Engineer: The target is the FAD assembly factor SdhE from Alphaproteobacteria: MAEAETGLDARRKRLIFRAWHRGTRETDLILGRFADAHVAEFSDADMADFERLLDVPDPDIFVWVTGAGPVPKEDVSPVVERLIAFHHQVR

The starting design is a 90-residue minibinder: MSKKLKELKRKLEESLSKYGNVWYFVRIYEEGGRLHIEVALLVEDPSGDATQFDIDVILPKGEEDVEKLKKAYKKIMKIAEEIVKEVESQ

In silico complex, binder last:
Amino acid sequence: MAEAETGLDARRKRLIFRAWHRGTRETDLILGRFADAHVAEFSDADMADFERLLDVPDPDIFVWVTGAGPVPKEDVSPVVERLIAFHHQVR
Amino acid sequence: MSKKLKELKRKLEESLSKYGNVWYFVRIYEEGGRLHIEVALLVEDPSGDATQFDIDVILPKGEEDVEKLKKAYKKIMKIAEEIVKEVESQ
Repeated sequence: MAEAETGLDARRKRLIFRAWHRGTRETDLILGRFADAHVAEFSDADMADFERLLDVPDPDIFVWVTGAGPVPKEDVSPVVERLIAFHHQVR
Repeated sequence: MSKKLKELKRKLEESLSKYGNVWYFVRIYEEGGRLHIEVALLVEDPSGDATQFDIDVILPKGEEDVEKLKKAYKKIMKIAEEIVKEVESQ
């Protein structure tokens, strides 16, 4: 059952929803757990960066998170860096 | 996934997209010898708040019978309509 008792605004709830509904278990866990942990504290700039990240194809995100390849210049952001660190921290 | 299941997924997505206050996700998968048709909805109410609802319809594995898939579609859409109406009435 979905729970909306966090007190988050709709934009942040949509980010969390999108992060958890990628379509594969592994990607859901990578993005969803990160979103649960951090989206409440995102600045407007962080939310914009995360929205852009959620438009990236899952295989590319996986390449970045595992270190198999670099993050392209246009995709670099503090949010992406934190996602990569989060994955290594909670493995 | 079979062509019939891909068509069901597409039809659900098309129908749910007509609600202006709903973000949706549809996944069809097999687990434990059963077919799961999972629909997640994030529904915004008039106050601007949002709530997630999850709908799961389960069919025996290997069911590609058009009539059973139609019944699943209708059941899901009935539940989705009731959810949206309830949220909009708040």

Where do they meet?

Analyst: Three binder strands face the target's helical residues A10, K13, R14, F17 and R18 and its loop from H21 to T24, with R25 and D28 just beyond. Every structure and binding effect we discuss is computed rather than measured.

Engineer: Each round makes a replacement in the parent, the best binder so far. Binder A50 touches target A10 and K13, and its backbone hydrogen-bonds to K13. Does A50L weaken or strengthen binding?

Analyst: Neither; predicted binding is steady. Leucine keeps the same contacts without adding a partner, and the parent retains alanine.

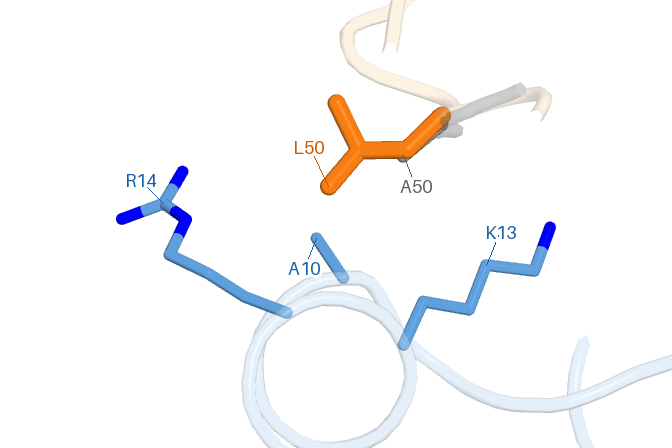
A50L beside target A10, K13 and R14, with the old side chain gray, the new one orange and target residues blue. Throughout, dashed lines are the polar contacts of just the one model drawn; the text follows the consensus of the predictions, so the two can differ.

Engineer: Binder F25 rests against target H21 and G23. Could F25V cost the binder some of its grip?

Analyst: Yes, the predicted grip loosens, so F25 stays. The variant cannot be placed reliably on the target, which leaves the cause uncertain. Valine's branched shape may suit this spot poorly.

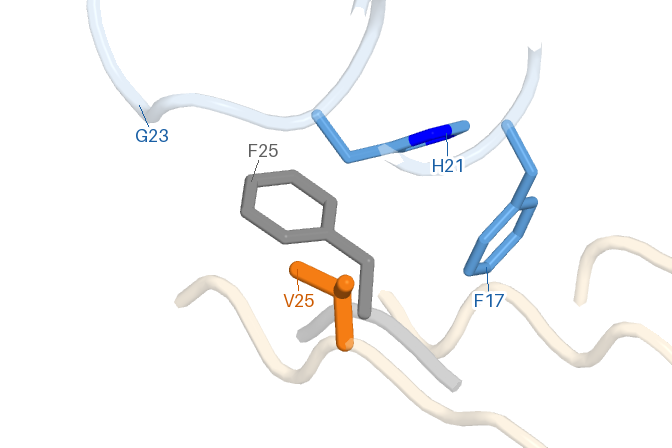
F25V near target F17, H21 and G23.

Engineer: Binder R27 only grazes target G23 and D28. Is R27N an improvement or a regression over the parent?

Analyst: Neither; it is predicted to perform on par, and is not kept. Asparagine makes no lasting target contact, suggesting that arginine contributes little in this parent.

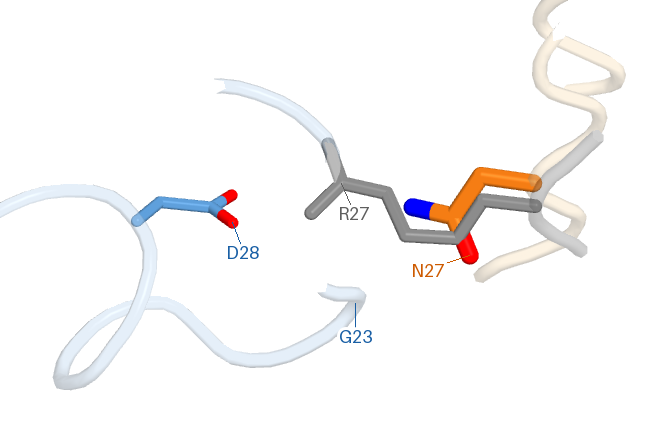
R27N near target G23 and D28.

Engineer: At that same lightly touching arginine, true or false: R27M would boost affinity.

Analyst: False; predicted affinity stays level, and R27 remains. Methionine just brushes target G23, apparently trading one marginal contact for another.

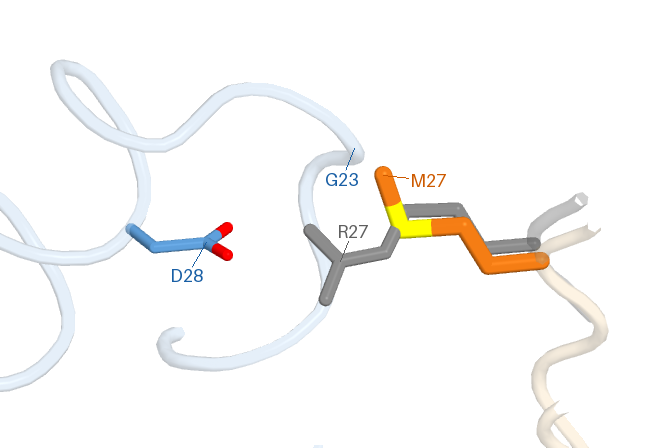
R27M beside target G23 and D28.

Engineer: Back to binder F25, against target H21 and G23. What does F25S do to affinity?

Analyst: Leaves it about the same in the prediction, so the parent stands. Serine still touches target H21. Since this small residue is tolerated, lost bulk alone seems unlikely to explain valine's result.

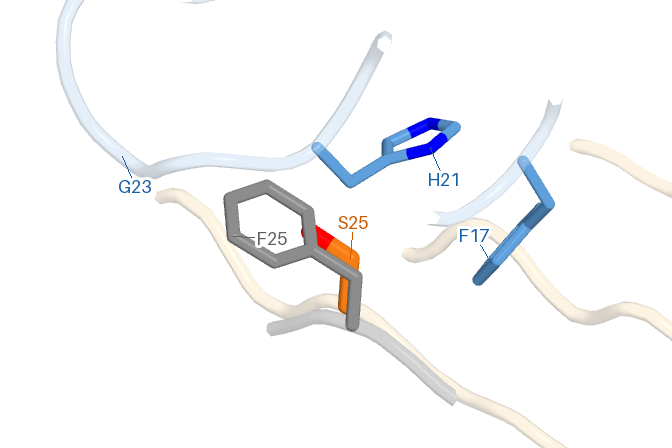
F25S with target F17, H21 and G23.

Engineer: Binder Q52 lies against target F17. Does Q52H weaken or strengthen binding?

Analyst: Neither; modelled binding holds steady, and Q52 stays. Histidine also meets target F17, so either side chain seems able to cover that part of the ring.

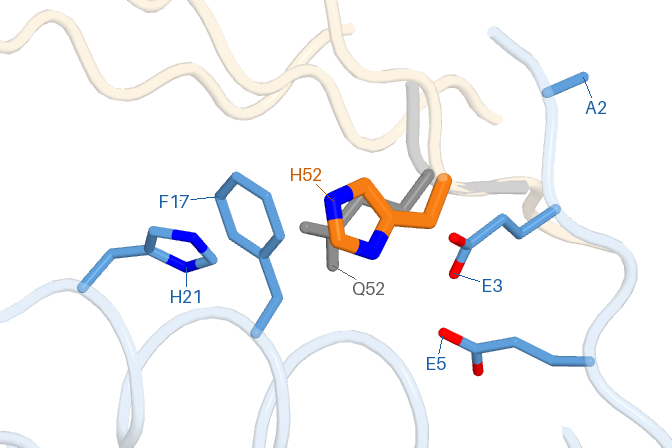
Q52H with target residues including E3, F17 and H21.

Engineer: Binder L42, on the second strand, nestles against target K13, R14 and F17. Could L42W cost some grip?

Analyst: Yes, the predicted grip loosens greatly, and the replacement is dropped. No dependable bound arrangement emerges. Tryptophan may be too large for the space leucine fills.

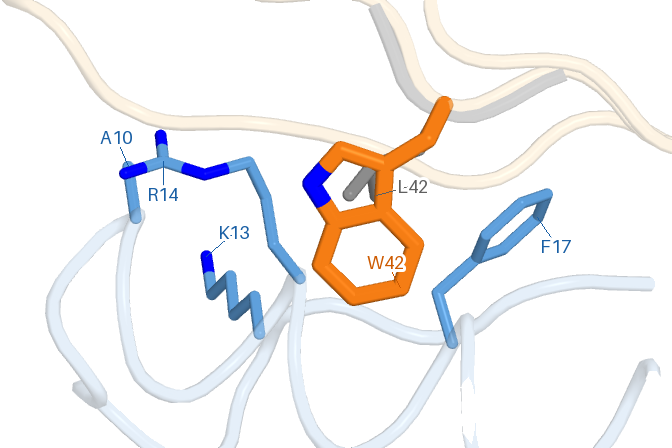
L42W laid onto the earlier design's pose, with target A10, K13, R14 and F17.

Engineer: And a smaller residue in leucine's place against target K13, R14 and F17: is L42A an improvement or a regression?

Analyst: A large predicted regression, so L42 stays. Again the binder's placement is uncertain. With both larger and smaller side chains faring badly, this position probably needs a close hydrophobic fit.

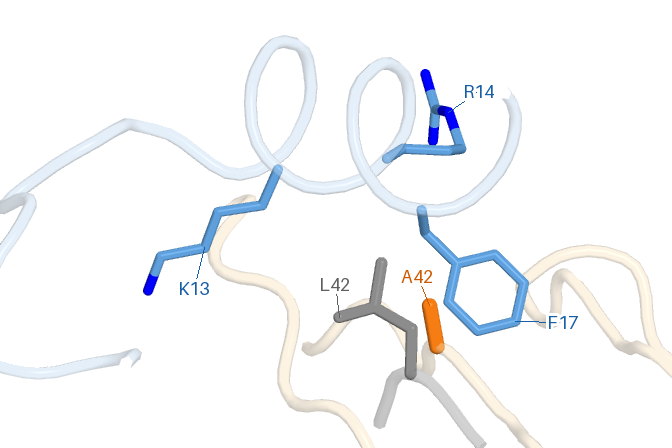
L42A beside target K13, R14 and F17.

Engineer: Binder W23, on the first strand, lies across target R14, F17 and R18. True or false: W23E would boost affinity.

Analyst: True, predicted affinity goes up, and E23 enters the parent. Glutamate touches the same residues and adds a salt bridge to target R14. A negative charge likely suits this arginine-rich patch better than a neutral ring.

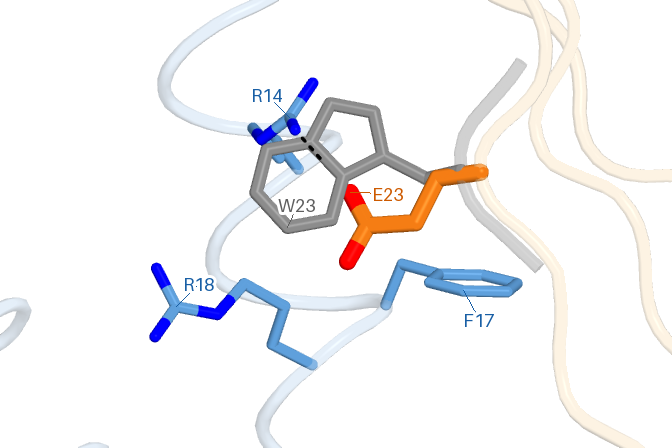
W23E with target R14, F17 and R18.

Engineer: In this new parent, F25 still meets target H21 and G23. What does F25W do to affinity?

Analyst: Reduces it, by prediction, so F25 stays. Tryptophan contacts target F17 and H21 and hydrogen-bonds to the H21 backbone, but binder E23 loses its packing and salt bridge with target R14. That loss may outweigh the local gain.

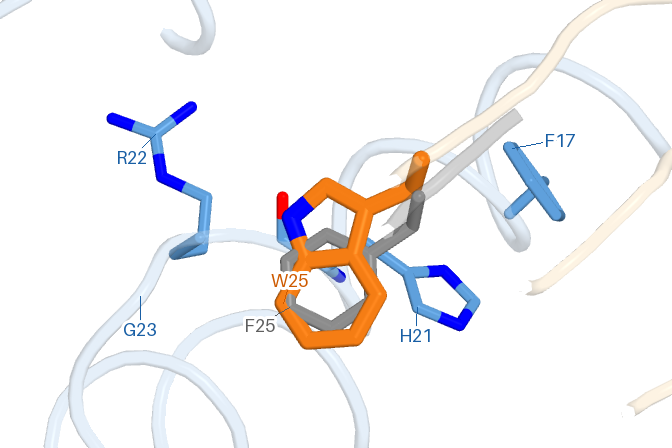
F25W near target F17, H21, R22 and G23.

Engineer: Binder A50 now touches target A10 and keeps its backbone hydrogen bond to K13. With E23 present, does A50L weaken or strengthen binding?

Analyst: It strengthens predicted binding, and L50 is carried forward. Leucine reaches target A10, K13 and R14, although R14 loses its packing with binder E23 and its salt bridge with binder E44. Leucine did not reach R14 in the first round, so that extra nonpolar contact may explain the difference.

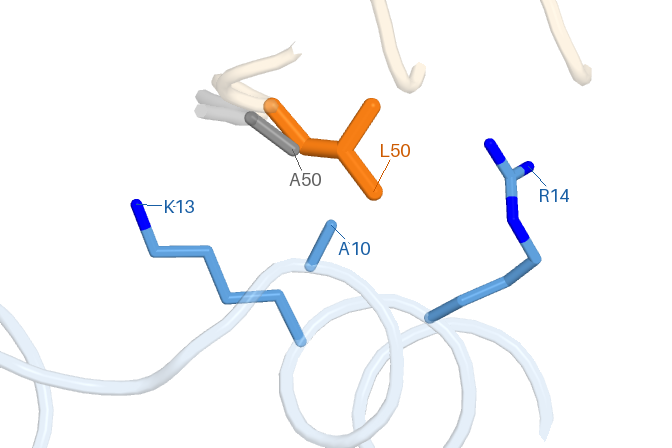
A50L with target A10, K13 and R14.

Engineer: With binder L50 covering target A10, K13 and R14, could L50G cost some grip?

Analyst: Yes, the modelled grip loosens sharply, so L50 stays. Glycine keeps only the backbone hydrogen bond to target K13, and binder E23 loses its salt bridges to target R14 and R18. Lost packing and a more flexible strand could both contribute.

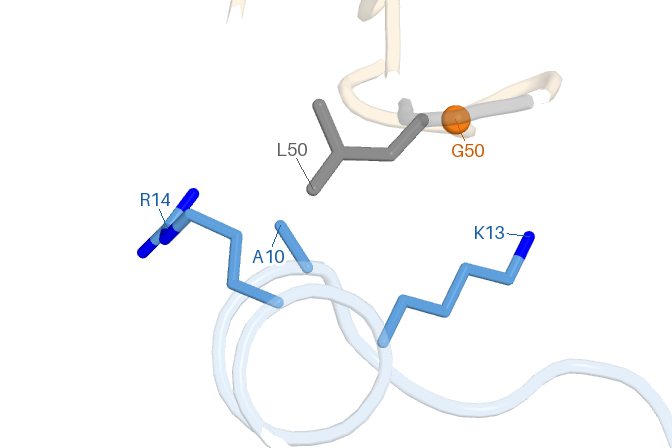
L50G beside target A10, K13 and R14.

Engineer: Binder F25 continues to lean on target H21 and G23. Is F25Q an improvement or a regression?

Analyst: A predicted regression, and it is not kept. Glutamine touches target H21 and hydrogen-bonds to its backbone, while binder R27 loses a salt bridge it has in this parent with target D28. The new bond apparently fails to compensate, though the contacts do not settle the cause.

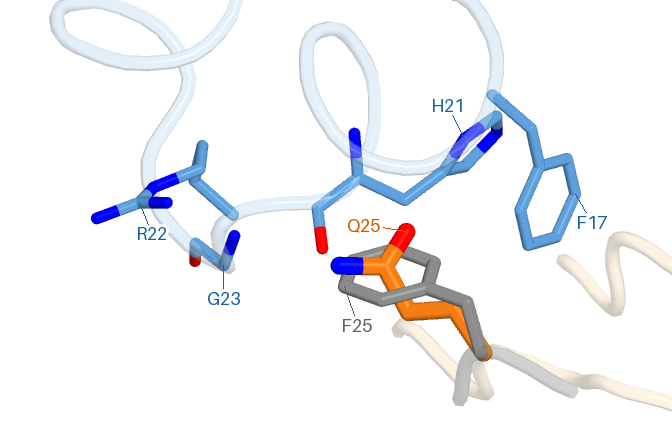
F25Q near target F17, H21, R22 and G23.

Engineer: Binder R27 pairs with target D28 but also sits near the like charge of target R25. True or false: R27I would boost affinity.

Analyst: False; computed affinity stays level, and R27 remains. Isoleucine rests on target G23, and binder F25 gains contact with target R22. Added packing and relief from repulsion may offset the lost salt bridge.

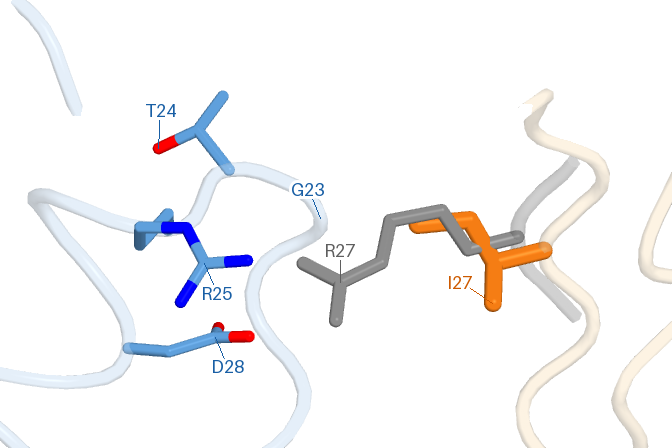
R27I with target G23, T24, R25 and D28.

Engineer: Binder F25 touches target H21 and G23 as before, but the parent now has L50 as well as E23. What does F25W do to affinity here?

Analyst: Raises it, in the prediction, and W25 joins the parent. Tryptophan lies against target H21 and this time hydrogen-bonds to the backbone of target R22, as binder R27 now does too. E23 keeps its salt bridge to target R14. Only L50 distinguishes this from the earlier tryptophan variant, so it may favor a seating that accommodates both interactions.

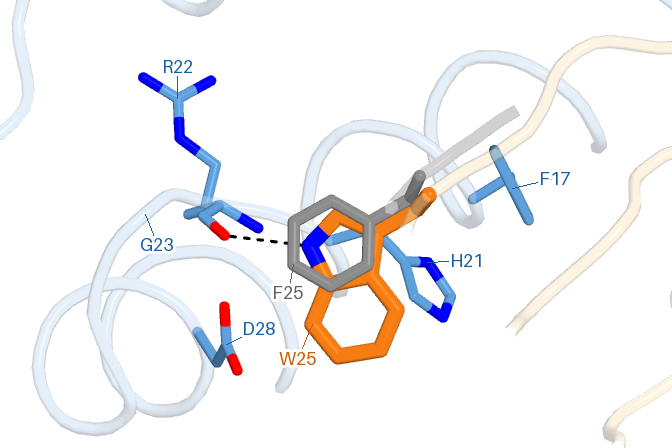
F25W with target F17, H21, R22, G23 and D28.

Engineer: Binder E23 forms salt bridges with target R14 and R18 and lies against F17 and R18. Does E23I weaken or strengthen binding?

Analyst: It greatly weakens predicted binding, so E23 stays. Isoleucine touches target R14 and F17 but cannot pair with a charge. Binder W25 and R27 also lose their bonds to the target's R22 backbone, and R27 its bridge to target D28. Glutamate may help position the whole strand.

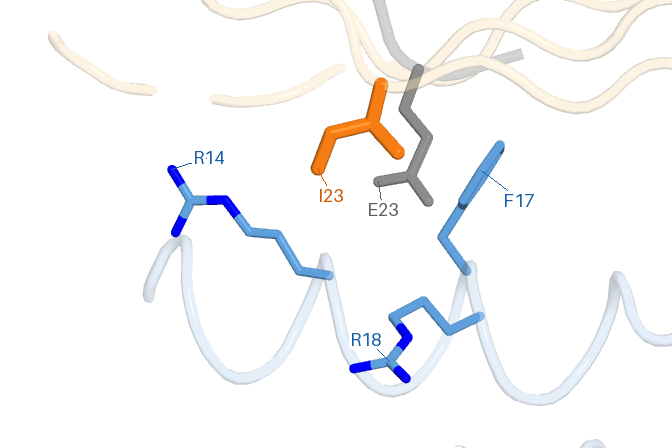
E23I beside target R14, F17 and R18.

Engineer: Binder R27 now hydrogen-bonds to the backbone of target R22 and T24 and pairs with D28. Could R27A cost some grip?

Analyst: Yes, the predicted grip loosens a great deal, and R27 stays. Alanine has no persistent target contact, and binder W25 loses its bond to target R22. Arginine was replaceable in earlier parents, so its new backbone bonds probably make it important, although alanine itself was not tried there.

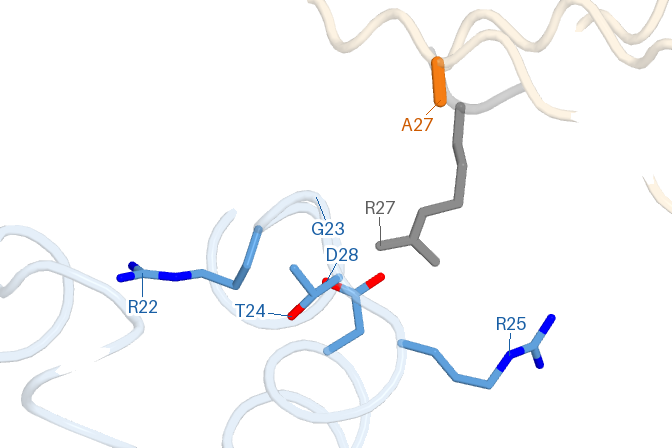
R27A near target R22, G23, T24, R25 and D28.

Engineer: Which design comes out best overall?

Analyst: The one carrying W23E, A50L and F25W. It is predicted to bind far better than the start, with a confidently modelled interface: MSKKLKELKRKLEESLSKYGNVEYWVRIYEEGGRLHIEVALLVEDPSGDLTQFDIDVILPKGEEDVEKLKKAYKKIMKIAEEIVKEVESQ

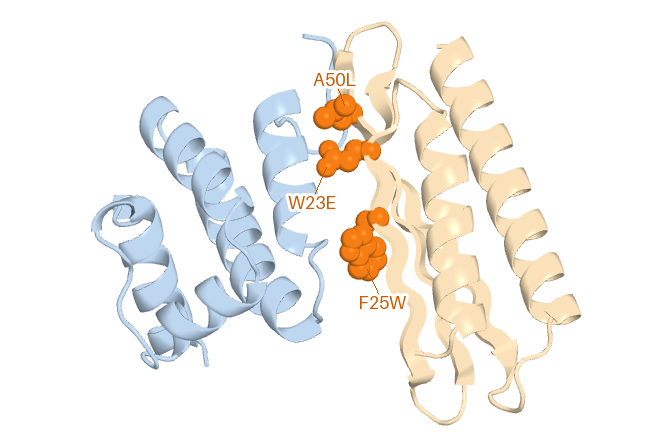
The whole final complex, with the target pale blue, the binder pale orange and side chains that differ from the start as orange spheres.

Engineer: So what does this target want from a binder?

Analyst: Along the target's helix, the predictions favor a negative charge beside well-fitted hydrophobic side chains. Binder E23 pairs with target R14 and R18, binder L42 fits against R14 and F17, and binder L50 covers A10, K13 and R14. Around them, binder A40 and Q52 touch target F17, and binder D49 pairs with target K13. Histidine is tolerated at 52, while 40 and 49 are untested.

At the target's loop, they favor side chains that donate hydrogen bonds to its backbone: binder W25 to R22, and binder R27 to R22 and T24, with a salt bridge to target D28. Bonding from position 25 to the target's H21 backbone instead accompanies weaker predicted binding.

They argue against tryptophan or alanine at binder position 42, glycine at 50, isoleucine at 23, valine or glutamine at 25, and alanine at 27 once the loop is engaged. They also favor these residues as a set: leucine at 50 helps only once E23 is present, and tryptophan at 25 only once L50 has joined it.